# Interface edits in a minibinder against archaemetzincin

The target is archaemetzincin from Pyrobaculum aerophilum.

Target sequence: MRPRITVVAPSRIKPLEIPEFTTIWQFKDIDISHFLDLARGQCRADKVVEALSNGVKSPTVYVLDCDGYYPGLNFVFGLAVPVLKTAVVFTARLVGPRFEERLVKEITHEAGHLYGLAHCANPSCVMYFSNSLLDTDRKSPYFCPKCRENLARIL

Starting binder sequence: GKEVSEEFYREFEKFVKEVKEKIRKAKTKEEKLAVRDEAPEEFKEKFLKKAPFSEDVYVVLPDGKKVPIIELVMRLHAALYGEGARFYPNGFQ

Predicted starting complex, target first:
């Protein structure tokens, strides 16, 4: 059986098939104003994850309509904190004709971290670190054989 | 930034040592899962409420090194899951 995740997304998002996970979709329009760094116009990813982890009991990926950053980085697509079972994916840089494909890949990437997977050196693996949107568009939505083997050992 | 007390750090070290021992003594996958479910909740209540990792808060180690609270999160993760899994920004480097 594929491992389970919960995805909490804005109500405008329709459920998507996440090939590597059994996914429970929930919809909540979270007010992002608390997370905004107004000078940057961005949400601070660590503040988001810490705040949203309250009450999280099982692996959960939040999708937020915000442009995310983490101190020391210009932007992030997402952030996972596995010990808190909580991750975030930011949609602002995923927009365009490939939005749904990109969102599936980023959700899968963060969920992989929540289950204990590290970044993968194979640029075709969904666990490959995306330094740009091009990296996201090039990688597949699937775990490579090595990452799938690692996941099986963790489960 | 704000420094946490020496006692906060000693309490954290004791907590992590206890978590490592519980994992080492666990005989089944289910026992390990119980520790992995319980320890983060205790960590949030005892440590993160006082020193959120998203704030500019740090601990001073015995050698004088200042480390941010996110490092304590990573140490707890290592205690629960072993080496290799870490805090994961995904995006620009």
């Amino acid at each position: 059986m594929r491992p389970r995740i919960t995805v909490v997304a804005p109500s405008r998002i329709k459920p998507l098939e996440i090939p590597e996970f059994t996914t429970i979709w929930q919809f909540k329009d979270i007010d992002i104003s608390h997370f905004l760094d107004l000078a940057r116009g961005q949400c601070r990813a660590d503040k988001v994850v810490e705040a949203l982890s309250n009450g999280v009991k099982s692996p959960t990926v939040y999708v937020l309509d915000c442009d995310g950053y983490y101190p020391g980085l210009n932007f992030v697509f997402g952030l996972a904190v596995p010990v808190l079972k909580t991750a975030v994916v930011f949609t602002a840089r995923l927009v365009g004709p490939r939005f749904e494909e990109r969102l599936v890949k980023e959700i899968t990437h963060e969920a992989g971290h929540l289950y204990g997977l590290a970044h993968c050196a194979n640029p075709s693996c969904v666990m490959y670190f995306s330094n740009s949107l091009l990296d996201t568009d090039r990688k597949s939505p699937y775990f490579c054989p090595k990452c799938r083997e690692n996941l099986a050992r963790i489960l | 930034g704000k420094e946490v007390s020496e006692e906060f750090y000693r309490e954290f070290e004791k907590f992590v040592k206890e978590v490592k021992e519980k994992i080492r003594k666990a005989k089944t996958k289910e026992e390990k899962l119980a520790v992995r479910d319980e320890a983060p909740e205790e960590f949030k209540e005892k440590f993160l409420k006082k020193a959120p990792f998203s704030e500019d808060v740090y601990v001073v180690l015995p050698d004088g090194k200042k480390v941010p609270i996110i490092e304590l999160v990573m140490r707890l993760h290592a205690a629960l899951y072993g080496e290799g899994a870490r805090f994961y920004p995904n995006g620009f480097q």

All structures are predicted, and each outcome comes from comparing computed interfaces rather than from measurement.

## 1. His77Ser

In the starting binder, the first reference, His77 of helix 3 rests against target Pro82. His77Ser is predicted to stabilize the complex, and this design becomes the reference. Serine only grazes target Pro82 and Val83, while binder Tyr81 and Ala85 reach target Gly116 and binder Tyr88 loses contacts. Removing the ring may let the helix settle more favorably.

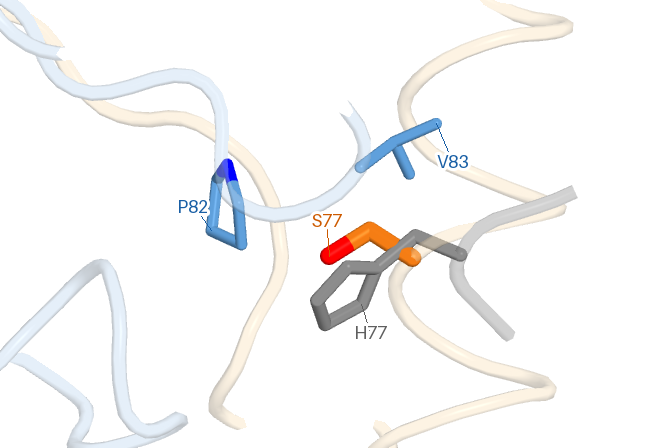
His77Ser beside target Pro82 and Val83, with the old side chain gray, the new one orange and target residues blue. Throughout, dashed lines are the polar contacts of just the one model drawn; the description keeps to bonds found in a majority of the models.

## 2. Pro40Ser and Gly84Asn

Binder Pro40 in helix 2 contacts target Val83, and loop residue Gly84 skims target residues 116 to 118. With Pro40Ser and Gly84Asn, predicted binding is slightly stronger, and both edits are kept. Ser40 hydrogen-bonds to the target Val83 backbone, which proline cannot do, while Asn84 only brushes target Ala118. The bond may explain the gain, though neither edit is tested alone.

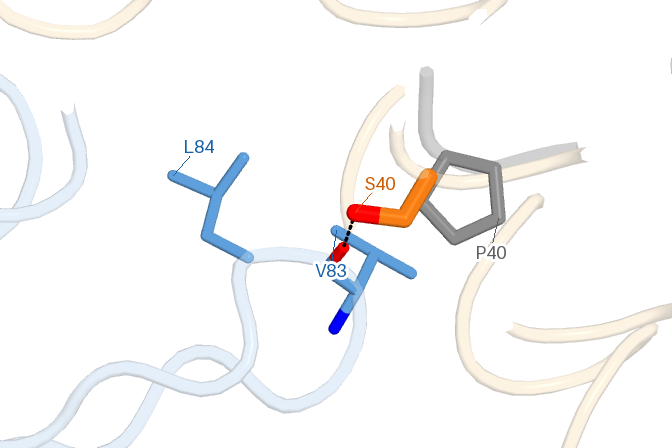
Pro40Ser with target Val83 and Leu84.

## 3. Phe53Tyr and Asn90Phe

Both edits affect binder loops: Phe53 lies against target Asp46, Glu50 and Leu84, and Asn90 scarcely reaches target His119 and Phe129. Predicted binding is essentially unchanged, so the reference stands. Tyr53 adds hydrogen bonds to the target backbone, and Phe90 meets target Asp46, Tyr70, Leu79 and Val81. The binder shifts and its Phe87 leaves the last two, suggesting an even exchange.

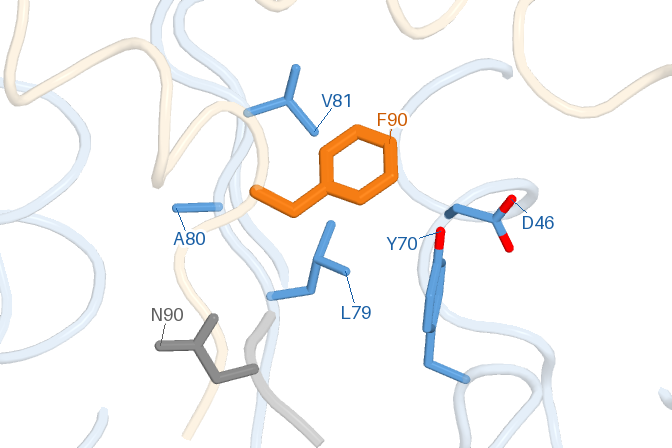
Asn90Phe near target Tyr70, Leu79 and Val81, with the old binder overlaid on the new pose.

## 4. Ser77Tyr and Pro89Phe

Aromatic rings replace binder Ser77, which grazes target Pro82 and Val83, and loop residue Pro89, which contacts target Tyr70, Leu73, Val76 and Leu79. The pair is predicted to destabilize the complex and is dropped. Tyr77 presses against target Pro82 and Val83, but Phe89 loses target Leu73 and Val76, and binder Arg36 and Tyr81 also lose contacts. Either ring may displace its neighbors.

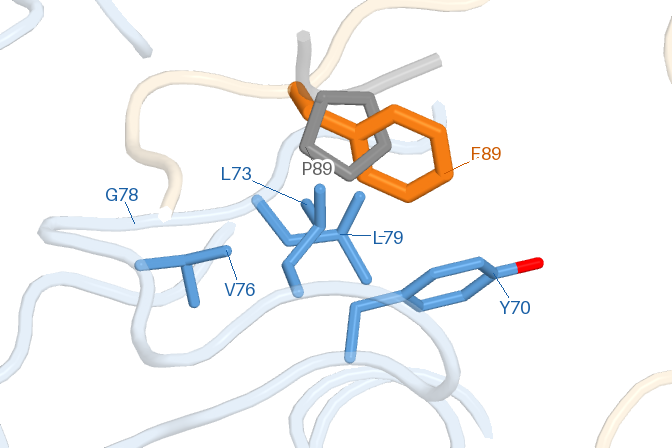
Pro89Phe among target Tyr70, Leu73, Val76 and Leu79.

## 5. Phe53Asn and Leu80Phe

This design edits binder Phe53, seated on target Asp46, Glu50 and Leu84, and Leu80 of helix 3, in faint contact with target Val83. Predicted binding is far weaker, and both edits are discarded. The binder cannot be placed reliably, so its new contacts are unknown. Loss of the ring at 53 and crowding at 80 are both possible causes.

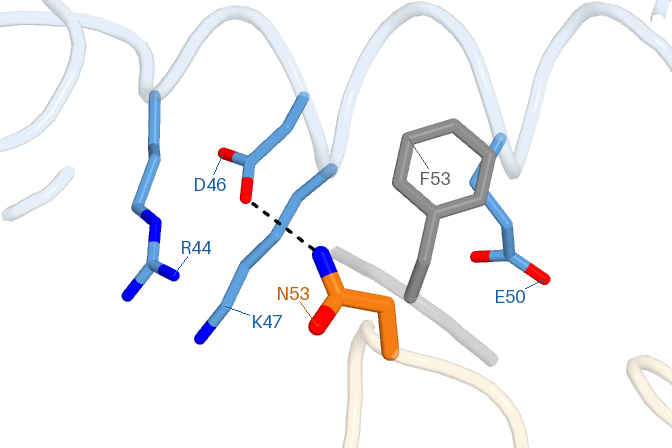
Phe53Asn near target Asp46, Lys47 and Glu50, with the old binder overlaid on the new pose.

## 6. Phe43Tyr and Asn90Phe

Binder Phe43 in helix 2 has no consistent target contact, and Asn90 only skims target His119 and Phe129. Together, Phe43Tyr and Asn90Phe are predicted to stabilize the complex, giving a new reference. Tyr43 lies against target Val83 and Leu84, whereas Phe90 finds no lasting partner. Better coverage of this hydrophobic patch is a plausible reason, but the gain belongs to the pair.

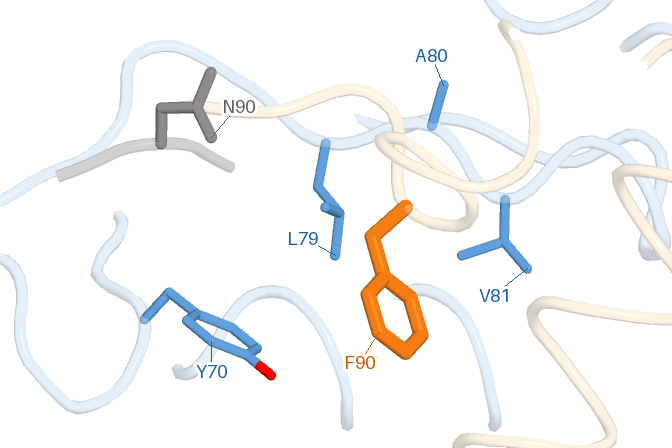
Asn90Phe with target Tyr70, Leu79 and Val81, the old binder overlaid on the new pose.

## 7. Ala39Tyr and Phe53Tyr

Tyrosines replace binder Ala39, a helix 2 residue without stable target contact, and Phe53, which touches target Asp46, Glu50, Val81 and Leu84. Predicted binding is weaker, and the reference is retained. Tyr53 bonds to the target Asp46 and Glu50 backbones, Tyr39 gains no partner, and the pose changes. Bulk at 39 may act indirectly, but the contacts leave the loss unexplained.

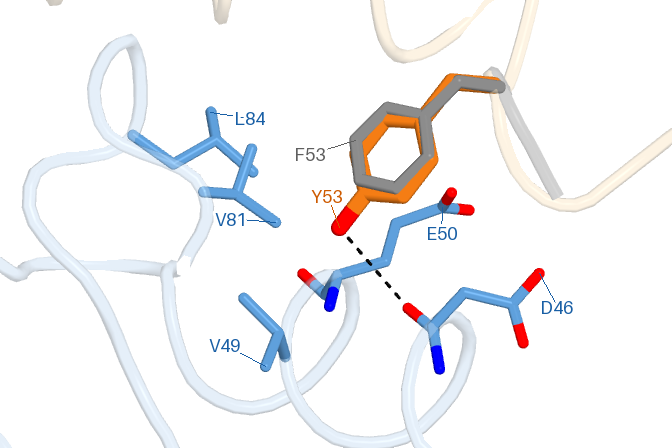
Phe53Tyr with target Asp46, Glu50, Val81 and Leu84.

## 8. Ser77Val

Binder Ser77, now only brushing target Pro82, becomes valine. The edit has little effect on predicted binding and is not kept. Val77 contacts target Pro82 and Val83, but binder Lys44 loses its hydrogen bond to target Ser53. A little more nonpolar contact here seems insufficient.

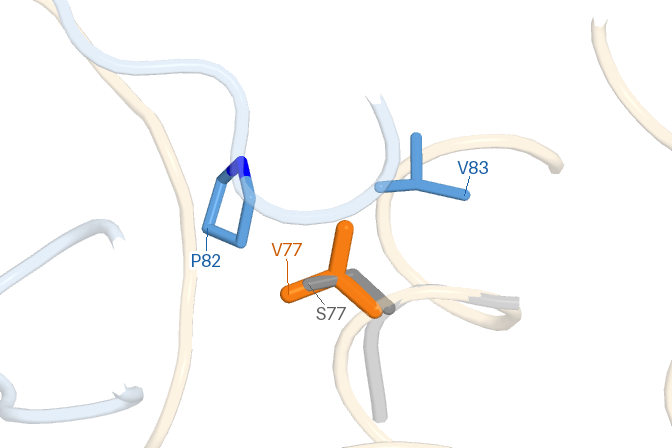
Ser77Val beside target Pro82 and Val83.

## 9. Lys29Phe and Phe90Tyr

Binder Lys29 in helix 2 touches target Leu155, while Phe90 lacks a steady partner. Lys29Phe with Phe90Tyr leaves predicted binding about level, so neither is adopted. Phe29 adds contact with target Tyr115. Tyr90 pairs with the backbone of target Phe77 and Gly78 and hydrogen-bonds to target Glu106, Ser130 and Lys139. The cost of stripping water from these polar groups may offset the new bonds.

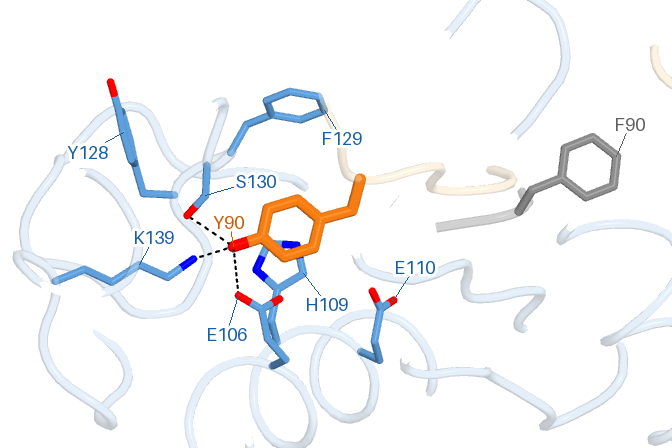
Phe90Tyr among target Glu106, His109, Ser130 and Lys139, with the old binder overlaid on the new pose.

## 10. Gln93Phe

The binder's terminal Gln93, which rests on target Phe129, becomes phenylalanine. Predicted stability is much the same, and the reference stays. The pose shifts, and Phe93 lands on target Val81 and Pro82, apparently trading one resting place for another.

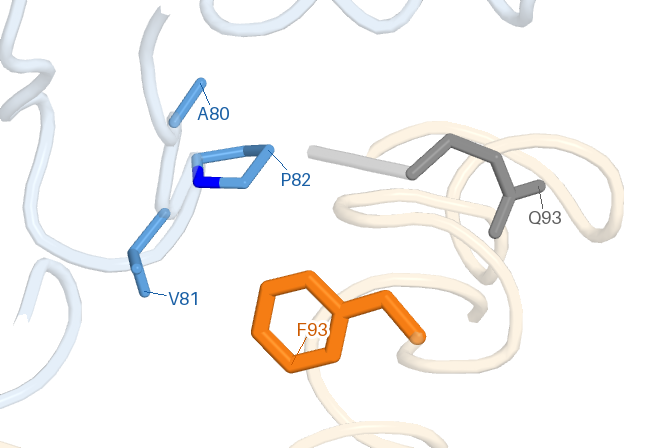
Gln93Phe near target Val81 and Pro82, with the old binder overlaid on the new pose.

## 11. Pro89Trp

Tryptophan replaces binder Pro89, which has no persistent target contact in this reference. Predicted binding hardly changes, and proline is retained. The indole covers target Leu73, Val76 and Phe129, a suitably hydrophobic surface, but contacts lost by binder Lys44 and Tyr81 may cancel the benefit.

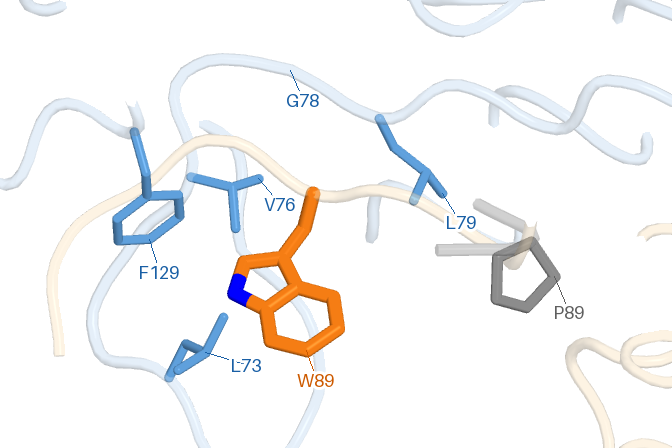
Pro89Trp near target Leu73, Val76 and Phe129, with the old binder overlaid on the new pose.

## 12. Ser40Gln and Tyr88His

Binder Ser40 bonds to the target Val83 backbone and touches Lys85, while binder loop residue Tyr88 contacts target Ala118 and His119. Ser40Gln with Tyr88His is predicted to be neutral and is set aside. The longer Gln40 bonds to target Val56, Leu84 and Lys85, and His88 keeps only target His119. As the binder moves, its Lys44 loses hydrogen bonds and approaches target Lys57, where repulsion may offset the gains.

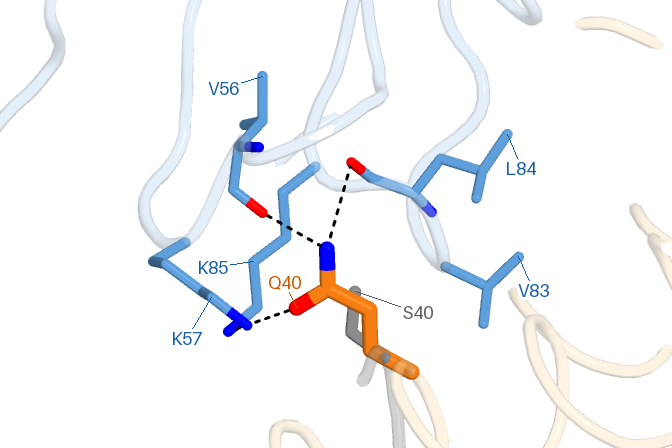
Ser40Gln with target Val56, Val83, Leu84 and Lys85.

## 13. Tyr43Leu

Leucine replaces binder Tyr43, which spans target Val83 and Leu84. Predicted binding is comparable, and tyrosine stays. The smaller Leu43 touches only Val83, and the binder repositions, losing a salt bridge to target Lys57 and gaining one to target Arg44. An aromatic ring thus appears dispensable here.

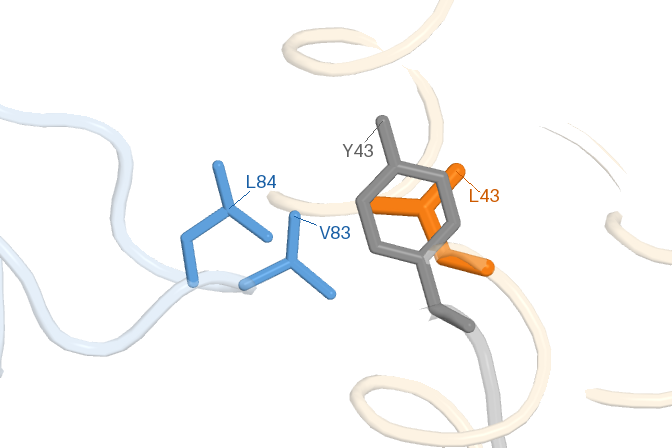
Tyr43Leu beside target Val83 and Leu84.

## 14. Phe53Tyr and Ser77Asn

Binder Phe53 sits against target Asp46, Glu50, Val81 and Leu84, and Ser77 just reaches target Pro82. Combining Phe53Tyr with Ser77Asn is predicted to stabilize the complex, and both enter the reference. Tyr53 preserves the ring's packing and adds hydrogen bonds to the target Asp46 and Glu50 backbones. Asn77 fits against target Pro82 and Val83 and bonds to the Val83 backbone.

Both side chains thus join packing to backbone hydrogen bonding, which probably underlies the gain. Tyr53 brings no improvement in designs 3 and 7, so its value may depend on the accompanying edit.

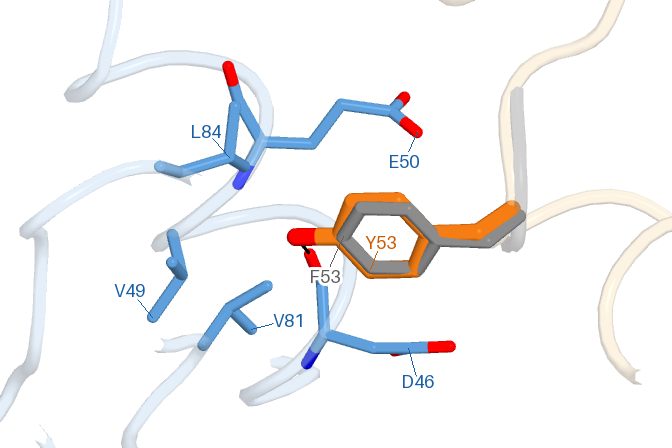
Phe53Tyr among target Asp46, Glu50, Val81 and Leu84.

## 15. Ser54His

Binder loop residue Ser54 hydrogen-bonds to target Arg44 and Glu50 and touches Asp46 and Lys47. With Ser54His, predicted binding is weaker, and serine is retained. Histidine keeps most of these contacts, but the binder backbone at both 53 and 54 loses its bond to target Glu50. The ring may push the loop away from the target helix.

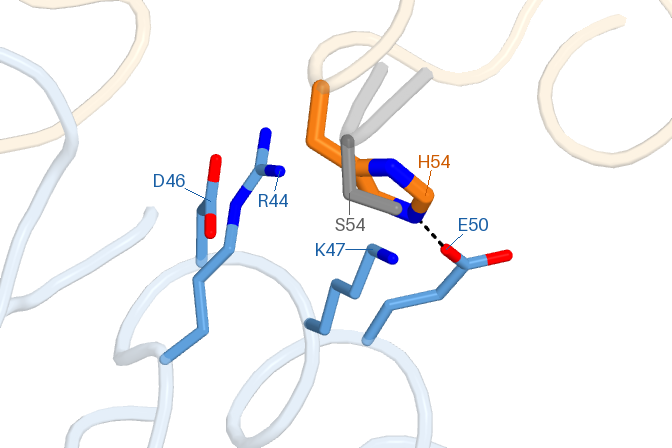
Ser54His with target Arg44, Asp46, Lys47 and Glu50.

## 16. Arg36Phe

Binder Arg36 in helix 2 hydrogen-bonds to the backbone of target Ile154. Arg36Phe is predicted to destabilize the complex severely and is rejected. Phenylalanine cannot donate that bond and makes no stable target contact. The pose changes, and binder Ser40, Glu41 and Tyr53 lose interactions, suggesting that the arginine helps align the wider interface.

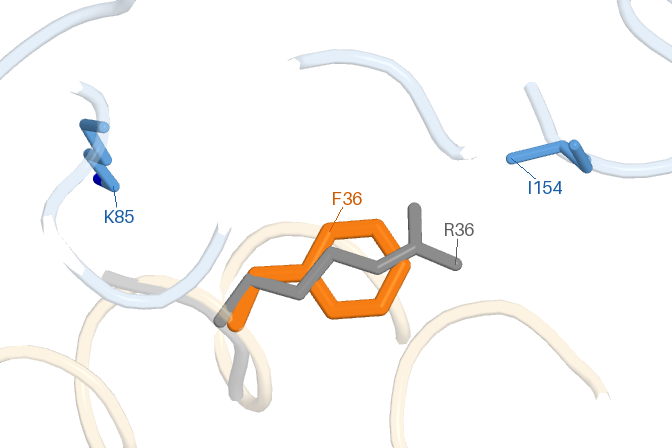
Arg36Phe with target Lys85 and Ile154.

## 17. Phe87Trp and Phe92His

In the binder's tail, Phe87 contacts target Val81, and Phe92 contacts target His119 and Phe129. Phe87Trp with Phe92His weakens predicted binding, so neither is carried forward. Trp87 moves to target Leu79, His113 and His119, while His92 makes only a backbone bond to target Asn131. Binder Tyr53 also loses its bonds to the target backbone, so the cost may extend beyond the tail.

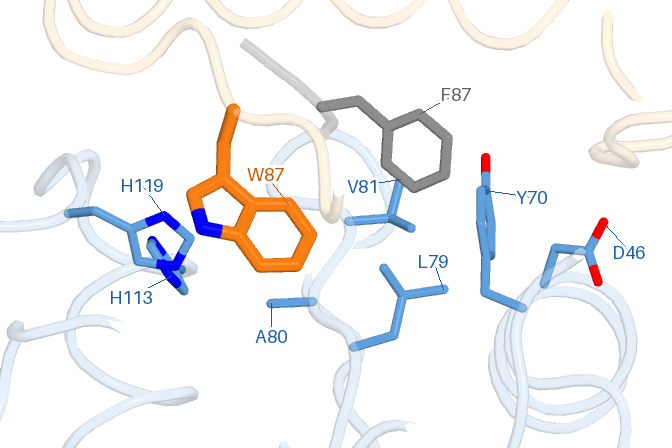
Phe87Trp among target Leu79, Val81, His113 and His119.

## 18. Gln93Leu

Binder Gln93, now against target Gly78, becomes leucine. There is no clear change in predicted binding, and the reference holds. Leu93 finds hydrophobic partners in target Val76 and Phe129, but binder Tyr53, Ala85 and Phe87 give up contacts, possibly balancing the gain.

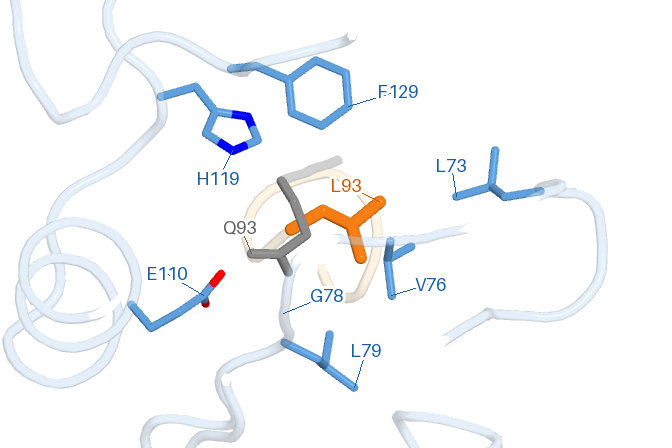
Gln93Leu with target Val76, Gly78, His119 and Phe129.

## 19. Tyr53Phe and Asn77His

These edits restore the starting residues at binder Tyr53, bonded to the target Asp46 and Glu50 backbones, and Asn77, bonded to the target Val83 backbone. The reversion is predicted to destabilize the complex and is dropped. Phe53 retains its packing and His77 touches only target Pro82. Neither side chain bonds to the target backbone, which supports a role for those bonds without separating the two positions.

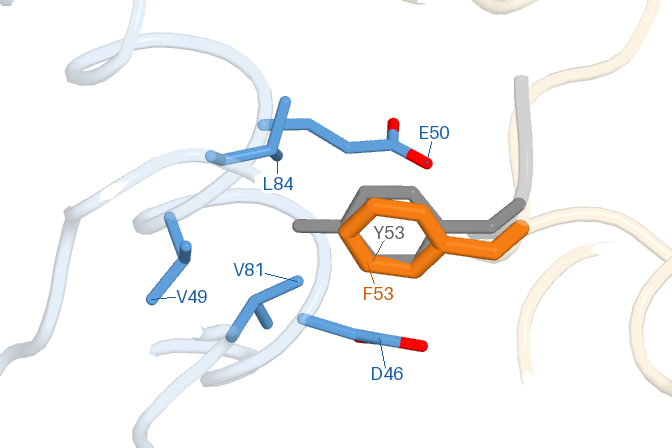
Tyr53Phe with target Asp46, Glu50, Val81 and Leu84.

## Final design and target preferences

Design 14 is the best overall, with far stronger predicted binding than the starting binder. It carries Pro40Ser, Phe43Tyr, Phe53Tyr, His77Asn, Gly84Asn and Asn90Phe.

Final binder sequence: GKEVSEEFYREFEKFVKEVKEKIRKAKTKEEKLAVRDEASEEYKEKFLKKAPYSEDVYVVLPDGKKVPIIELVMRLNAALYGENARFYPFGFQ

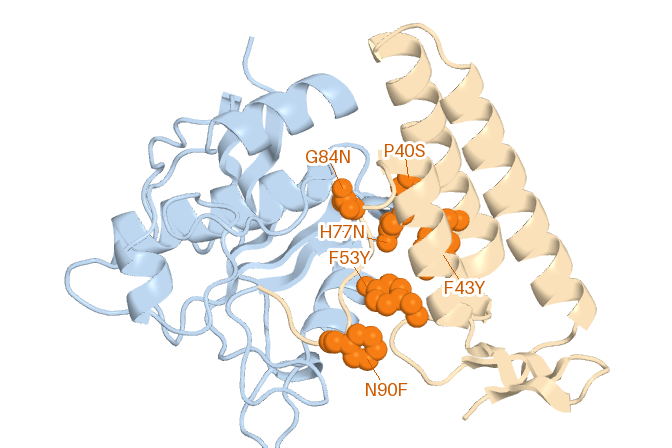
The final complex, with the target pale blue, the binder pale orange and side chains that differ from the start as orange spheres.

The predictions favor a binder that surrounds the hydrophobic stretch from target Val81 to Leu84 and hydrogen-bonds to nearby backbone. On binder helix 2, this means tyrosine or leucine at 43, a polar serine or glutamine at 40, and arginine at 36 to reach target Ile154. Binder Asp37 and Glu41, never edited, complement target Lys85 and Lys57. In the following loop and helix 3, the favored combination is tyrosine at 53, a small serine at 54 and a compact asparagine at 77.

The predictions disfavor phenylalanine at binder position 36 and histidine at 54 or 77. They also disfavor Phe53Asn with Leu80Phe, Ser77Tyr with Pro89Phe, Ala39Tyr with Phe53Tyr, and Phe87Trp with Phe92His, although these can be judged only as pairs. Hydrophobic replacements made singly at tail positions 89 and 93 create new contacts without strengthening predicted binding, so an added contact must be weighed against what the rest of the binder gives up.